Q: Which sequences are we starting from?

A: The target is a DNA methyltransferase sequence from the Terrabacteria group, possibly a single domain: MDRALAARMLEVVQDIPPGRVATYGDVAARAGSASPRFAGWVLAHLSDETTPWHRVIRADGRLVAALREEQSRRLRTEGVPVDDGRVDLAHYRLRE

The starting binder is a nanobody, numbered sequentially along its chain: QVQLQESGGGLVQAGGSLRLSCAAAGRTSGILVMGWFRQAPGKEREFVGTMLLDNDFTYYADSVKGRFIISRDNAKNTVYLQMNSLKPEDTAVYYCAAREGIISAVKPKIYWGQGTQVTVSS

Modelled complex:
Amino acid sequence: MDRALAARMLEVVQDIPPGRVATYGDVAARAGSASPRFAGWVLAHLSDETTPWHRVIRADGRLVAALREEQSRRLRTEGVPVDDGRVDLAHYRLRE
Amino acid sequence: QVQLQESGGGLVQAGGSLRLSCAAAGRTSGILVMGWFRQAPGKEREFVGTMLLDNDFTYYADSVKGRFIISRDNAKNTVYLQMNSLKPEDTAVYYCAAREGIISAVKPKIYWGQGTQVTVSS
């Protein structure tokens, strides 16, 4: 496992402010990686209690099915609406 | 509330191949990760590989990387372990595992199968 890349991905996620979201592709790109799938793995396995993993969503705006209930709850608490498991990326996606 | 059933174990000659299956039943909608562990006699259970079910990303232990492949059939809630180029040191009881949720302050729930024996003869 590329531990330096995983650490950079976790740092990118930590910097997402409440009220905003990023895609797995955004996390990968900001960490210097072409692998959104690895970013998903990193969040699933290496997140801790301080990691705002709920602010990372799929490129189509949908939440991960297995996480949908908890992720929706956390996002709504931060003022990000979730409609039928989808976030409006045009409105809430983290800008450069 | 999740039951896992492994199958496909058996006796195989060194250099051969075997495919294990793990069928998940029950309340499977919260399962985020499925994977494989193994335990040889007198040894601790060791990690073999995992798959993140959302995007099919796989990660393997170094001892099996390049020889073992995890795949799945989404329609059947079944994960497979294709074991190629088998060696006598791969002899073990193979366990399927499933994990709910992401790691947080609350411990993730992990479910284990009963295990299936794989024996690799020289």
């Amino acid at each position: 496992m590329d531990r330096a890349l995983a650490a950079r991905m976790l740092e990118v996620v930590q910097d997402i402010p409440p009220g905003r979201v990023a895609t797995y592709g955004d996390v990968a790109a900001r960490a210097g990686s072409a692998s959104p799938r690895f970013a998903g793995w990193v969040l699933a396995h290496l997140s801790d209690e301080t990691t705002p993993w709920h602010r990372v969503i799929r490129a189509d705006g949908r939440l991960v099915a297995a996480l949908r209930e908890e992720q929706s709850r956390r996002l709504r608490t931060e003022g990000v609406p979730v409609d039928d498991g989808r976030v409006d990326l045009a409105h809430y996606r983290l800008r450069e | 509330q999740v039951q896992l059933q492994e199958s496909g174990g058996g006796l195989v000659q060194a250099g051969g191949s075997l495919r294990l299956s793990c069928a998940a039943a029950g309340r499977t909608s919260g399962i985020l990760v499925m994977g494989w562990f193994r335990q040889a006699p007198g040894k601790e259970r060791e990690f073999v590989g995992t798959m993140l079910l959302d995007n099919d990303f796989t990660y393997y232990a170094d001892s099996v990387k390049g020889r073992f492949i995890i795949s799945r059939d989404n329609a059947k809630n079944t994960v497979y372990l294709q074991m190629n180029s088998l060696k006598p040191e791969d002899t073990a009881v193979y366990y399927c595992a499933a994990r709910e949720g992401i790691i947080s302050a609350v411990k993730p729930k992990i479910y284990w199968g009963q295990g299936t024996q794989v024996t690799v003869s020289s």

Q: Where is the site?

A: It centers on a helical stretch of the target containing R37, F38, G40, W41, A44 and H45. Around it lie the target's M1, D2, S47 to E49, W53, R58 and residues from V64 to R74. All structures here are models, so every effect on binding is a prediction rather than a measurement.

Q: In the first trial, do the binder mutations I31F, D54A and A105E reduce binding?

A: Yes, the predicted loss is large, and no reliable complex emerges. The binder's D54, in CDR2, forms a salt bridge with target R58 and rests against V64; alanine cannot supply that charge. I31 only grazes target A66, and A105 only grazes E49, where a glutamate might be repelled. Any of the three could contribute.

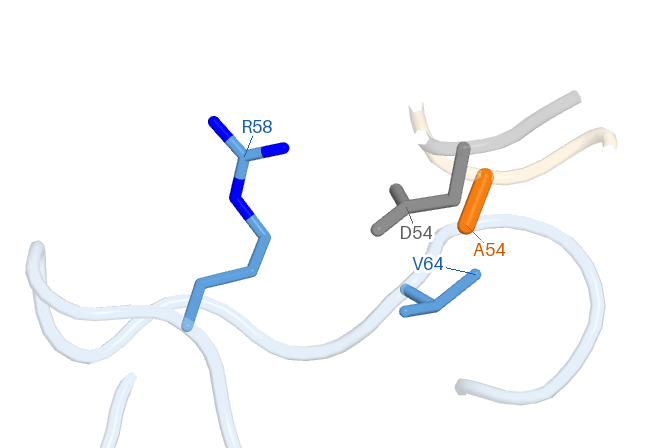
D54A beside target R58 and V64, with the old side chain gray, the new one orange and target residues blue. Only one of the repeated predictions is pictured each time, with dashes for its possible hydrogen bonds; only those that persist from model to model count as bonds in the text.

Q: Is the G30R, I31T and I102F variant a stronger binder?

A: Yes, it is predicted to be stronger, and it becomes the current lead. In CDR1, R30 adds a salt bridge to target E69, while T31 still just brushes A66. In CDR3, I102 lies against target L43, A44, W53 and L67; the aromatic F102 keeps W53 and shifts toward S47 and D48. Binder N55 and D56 lose their backbone hydrogen bonds to R37. The new contacts plausibly outweigh that, but neither can take sole credit.

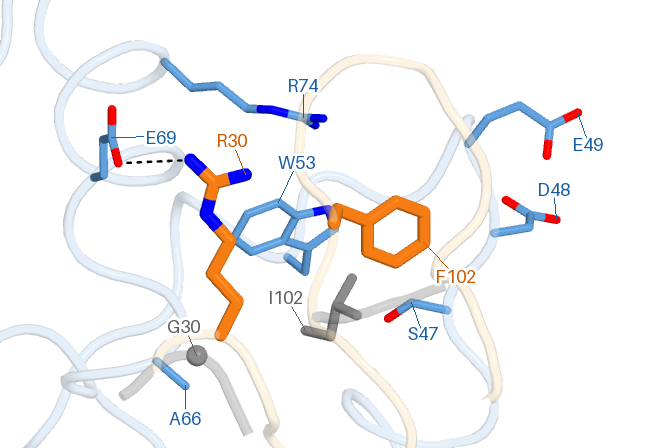
I102F and G30R among target residues including S47, D48, W53 and E69.

Q: Should Y59F with R99K keep, gain or lose binding?

A: It is likely to lose binding. The binder's Y59, in CDR2, hydrogen-bonds to the backbone of target M1 and packs against M1, F38 and W41. Phenylalanine, lacking the hydroxyl, loses the bond and the F38 contact. In CDR3, K99 preserves arginine's bond to the target's A44 backbone, so position 59 is the likelier cause.

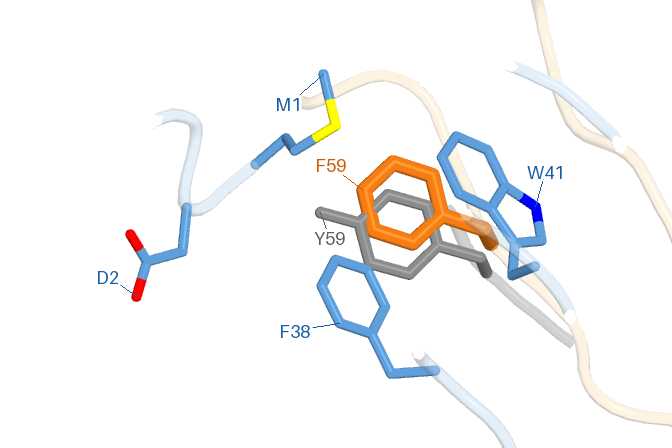
Y59F beside target M1, D2, F38 and W41.

Q: Do L32E, F57Y and G101L sacrifice binding strength?

A: Yes, predicted strength falls sharply, and the binder has no dependable placement. L32, in CDR1, sits against the target's nonpolar A44 and L67, an awkward home for a charge. F57, in CDR2, lies against target R37, F38 and W41, where an added hydroxyl may not fit. Leucine also adds bulk where G101, in CDR3, skims target L67. The effects cannot be separated.

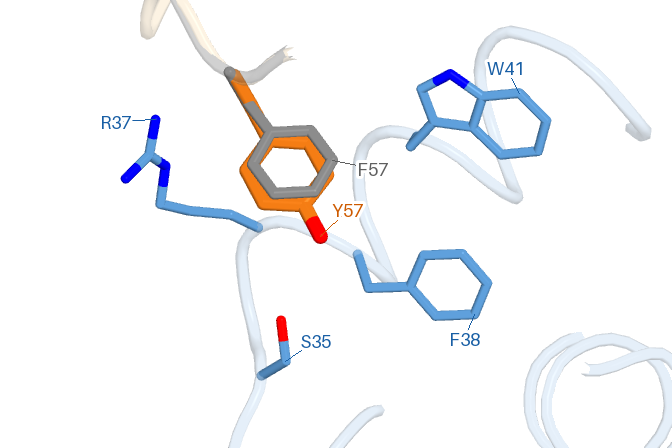
F57Y laid onto the earlier design's pose, near target S35, R37, F38 and W41.

Q: Would T50N with G101F make the binder better?

A: Probably not; it looks far worse, with no convincing bound model. The binder's T50, in CDR2, hydrogen-bonds to target W41 and H45, and asparagine may lack the geometry to do both. Phenylalanine at 101 might crowd target L67 or restrict a loop that needs glycine's flexibility.

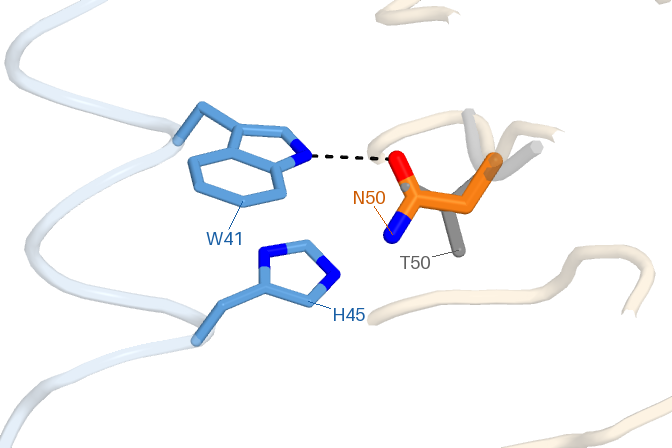
T50N beside target W41 and H45.

Q: Do L32N and Y59L strengthen or weaken the complex?

A: They are predicted to weaken it greatly, leaving the binding arrangement uncertain. Asparagine puts a polar group where leucine meets target A44 and L67. Leucine at 59 removes both the ring lying against target M1, F38 and W41 and the hydroxyl that bonds to M1. Either loss could matter.

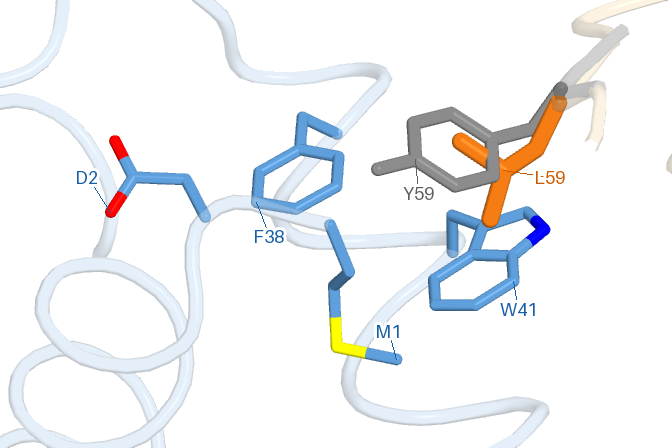
Y59L laid onto the earlier design's pose, near target M1, D2, F38 and W41.

Q: Does D54E alone reduce binding?

A: Yes, predicted binding drops. Glutamate keeps both the salt bridge to target R58 and the packing against V64, so the contacts do not explain the result. Its extra methylene may fit less comfortably in this design.

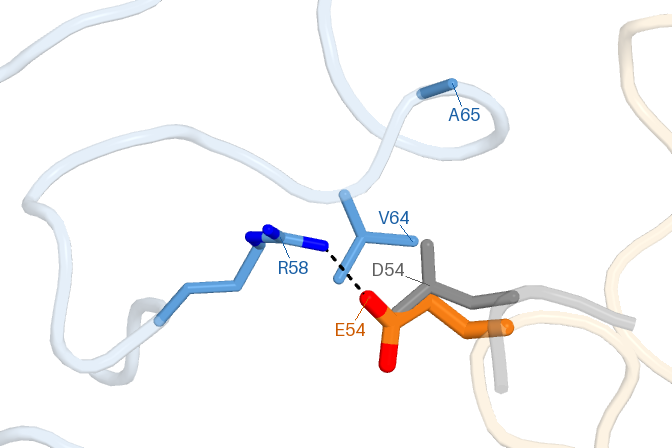
D54E beside target R58, V64 and A65.

Q: Is the L52F variant a stronger binder?

A: No, it is predicted to be much weaker, and the model cannot place it with confidence. The binder's L52, in CDR2, fits against target G40 and W41. Glycine leaves a shallow hollow on the helix, perhaps too small for a ring.

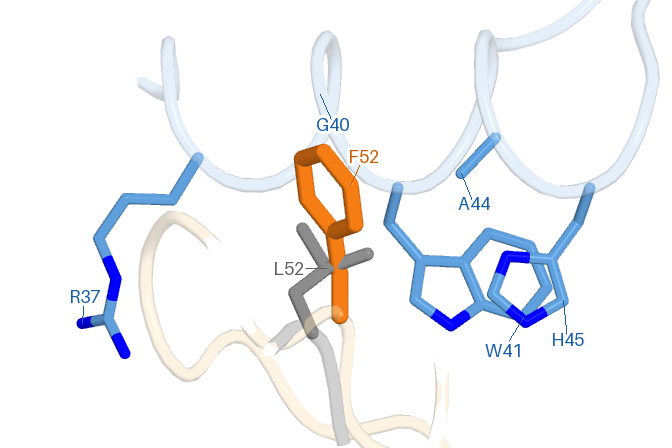
L52F near target R37, G40, W41, A44 and H45.

Q: Is I110T expected to keep, gain or lose binding?

A: It is likely to gain, and it joins the current lead. Neither residue at this CDR3 position touches the target consistently, so contacts offer no explanation. An indirect effect on loop shape is possible.

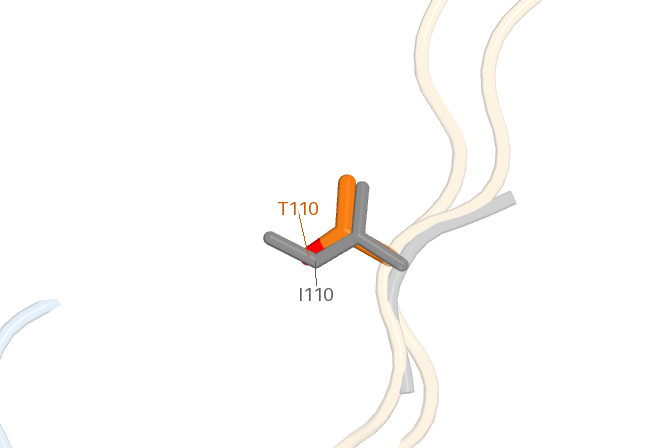
I110T, with no target residue close enough to be drawn.

Q: Do N55T, E100T and A105S sacrifice binding strength?

A: Yes, the models indicate a loss. In CDR2, N55 rests against target R37, whereas T55 makes a backbone hydrogen bond to it. Position 100 has no lasting target contact either way, and S105 loses alanine's faint touch on target E70 and R74. Binder Y59 picks up a bond to the M1 backbone, but R99 loses its bond to A44, and S104 its bond to R74. Loosened CDR3 anchoring may be the cost.

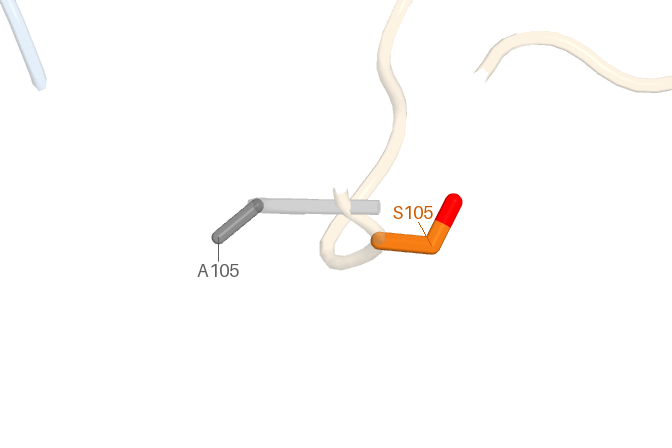
A105S, with the old binder laid onto the new pose and no target residue close enough to be drawn.

Q: Would L32I make the binder better?

A: Probably not; it looks about the same, and the current lead keeps leucine. Both side chains pack against target A44 and L67, suggesting that this patch accepts either shape of medium-sized hydrophobic residue.

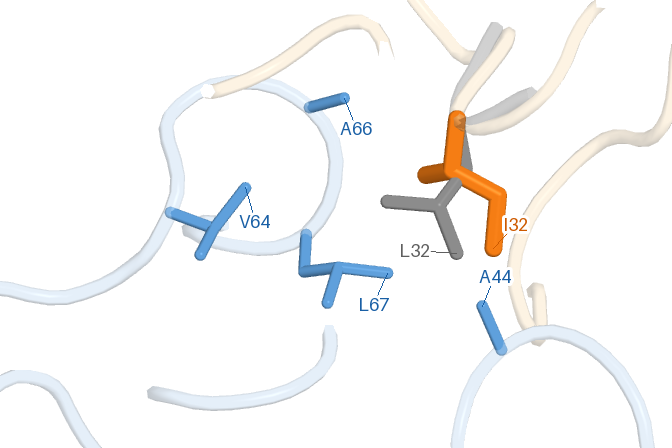
L32I beside target A44, V64, A66 and L67.

Q: Do F102I and I103K strengthen or weaken the complex?

A: They weaken it in the predictions. Isoleucine at 102 retains target W53 but loses phenylalanine's contacts with S47 and D48. Binder I103 hardly reaches target E70, whereas K103 makes a backbone hydrogen bond to R74. That bond apparently cannot offset the reduced packing, though the lysine may carry its own cost.

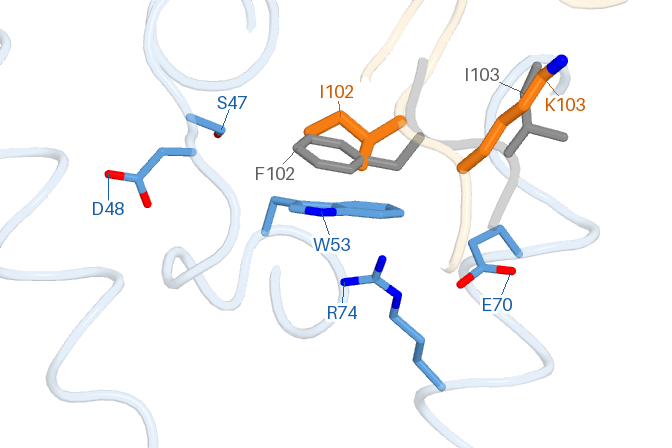
F102I and I103K near target S47, D48, W53, E70 and R74.

Q: Do F102L and I103W reduce binding?

A: No, predicted binding holds, and the current lead stays. L102 gives up target S47 and D48 and settles against A44, W53 and L67. W103 covers S47, D48 and E49, hydrogen-bonds to the S47 backbone, and bonds to R74 through its own backbone. Binder S104 trades its R74 bond for packing on E70. Tryptophan seems to take over the surface that phenylalanine vacates.

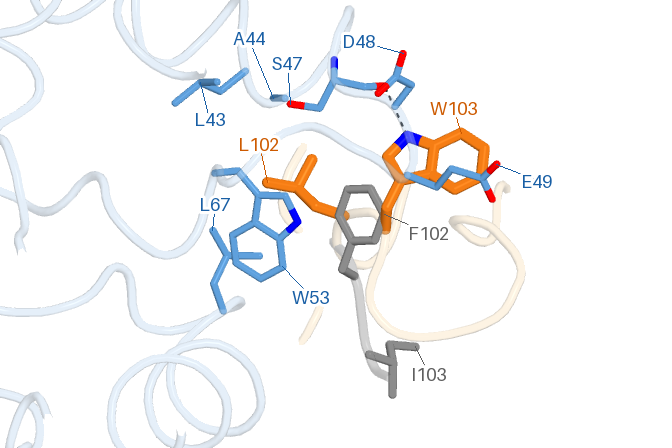
F102L and I103W among target residues including A44, S47, D48, E49, W53 and L67.

Q: With T110 now in place, is the L52F variant a stronger binder?

A: No, it is again predicted to be far weaker. This time there is a pose to inspect: F52 keeps target G40 and W41 and also reaches A44. Binder N55 and Y59 gain hydrogen bonds to R37 and M1, while F102 loses D48. The extra contacts do not account for the drop, but the ring may be forcing a poorer overall fit.

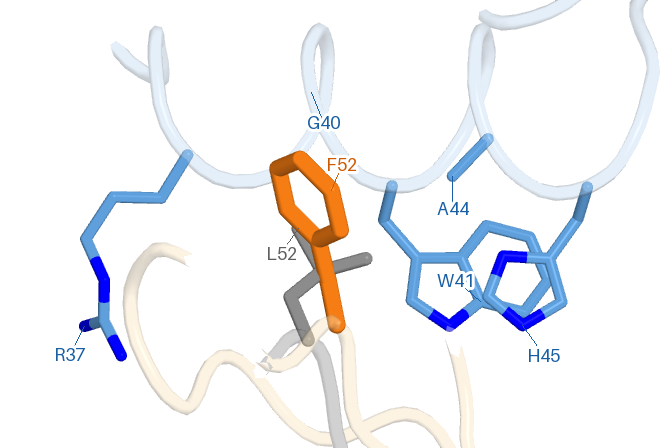
L52F in the T110 design, near target R37, G40, W41, A44 and H45.

Q: Should L52I, F102L and S104R keep, gain or lose binding?

A: They are likely to lose a great deal. I52 keeps target W41 but no longer covers G40. L102 meets A44 and W53, leaving S47 and D48 with no tryptophan at 103 to cover them. R104 gives up serine's backbone bond to target R74 and merely skims H45, S47 and D48. These losses may add up.

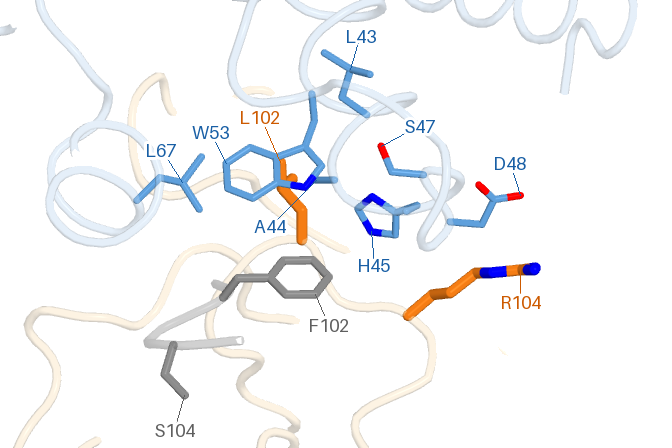
F102L and S104R near target A44, H45, S47, D48 and W53, with the old binder laid onto the new pose.

Q: Do V33A and D54E sacrifice binding strength?

A: No, predicted strength improves, and both enter the current lead. E54 keeps aspartate's contacts with target R58 and V64. In CDR1, V33 presses against target H45, while A33 scarcely meets it. Binder T50 and R99 now pack against H45, and R99 adds a bond to its backbone, so the smaller side chain may be making room for them. Since D54E alone looks worse in an earlier design, V33A is the likelier source of the gain, but it is never tried alone.

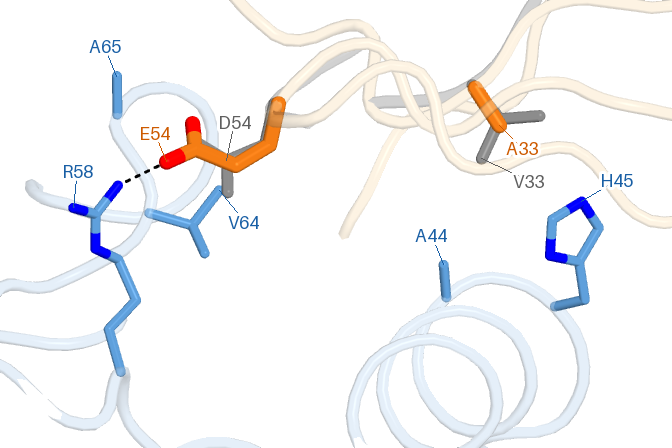
D54E and V33A near target A44, H45, R58, V64 and A65.

Q: Would L52S with P108N make the binder better?

A: Probably not; it looks much worse, and no credible pose forms. Serine is small and polar, a poor substitute for leucine against target G40 and W41. Binder P108 makes only glancing contact with target S47, but replacing proline could loosen CDR3.

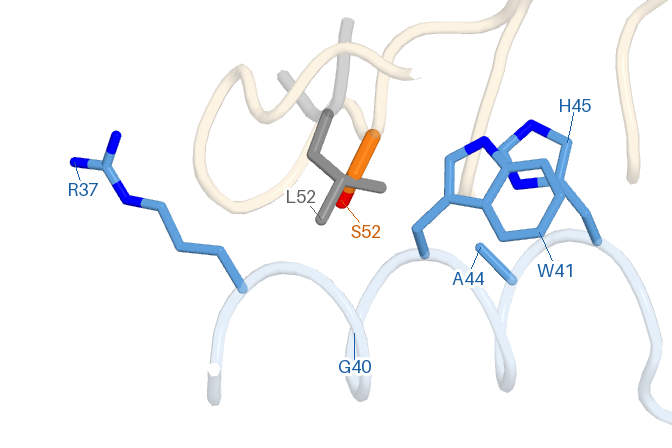
L52S near target R37, G40, W41, A44 and H45.

Q: Do R30S and N55D strengthen or weaken the complex?

A: They are expected to weaken it. D55 replaces asparagine's packing on target R37 with a salt bridge and a backbone hydrogen bond. R30 by now shows no steady bridge to target E69 and only brushes A66, as serine does. These contacts leave the loss unexplained, although adding a negative charge beside binder E54 and D56 could be costly.

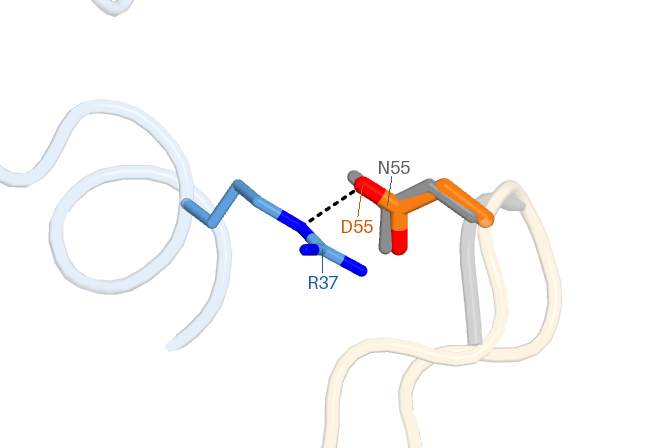
N55D beside target R37.

Q: Which design is best overall?

A: The one carrying G30R, I31T, V33A, D54E, I102F and I110T, which has a confidently modeled interface and is predicted to bind far better than the start: QVQLQESGGGLVQAGGSLRLSCAAAGRTSRTLAMGWFRQAPGKEREFVGTMLLENDFTYYADSVKGRFIISRDNAKNTVYLQMNSLKPEDTAVYYCAAREGFISAVKPKTYWGQGTQVTVSS

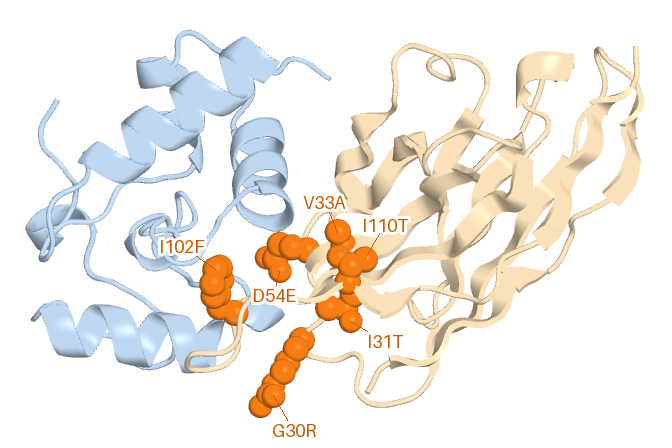
The final complex, with the target pale blue, the binder pale orange and side chains that differ from the start as orange spheres.

Q: What does this target want from a binder?

A: The predictions favor hydrophobic and aromatic cover for the target's helix around W41: binder L52 against G40 and W41, F57 and Y59 against F38 and W41, and framework F47 beside W41. They favor leucine or isoleucine at 32 for target A44 and L67, and an aromatic residue over S47 to E49, either F102 or W103 paired with L102.

The polar anchors are binder T50 to W41 and H45, Y59 to the backbone near the target's N-terminus, R99 to the A44 and H45 backbone, S104's backbone to E70 and R74, and an acidic residue at 54 for R58. Glutamate there fares well alongside alanine at 33, and threonine is favored at 110.

The clearest thing to avoid is phenylalanine at 52. Other replacements at 50, 52, 55 or 59, polar residues at 32 and bulk at 101 also look unfavorable, though only as parts of combined mutations. An added salt bridge or hydrogen bond does not by itself ensure better predicted binding.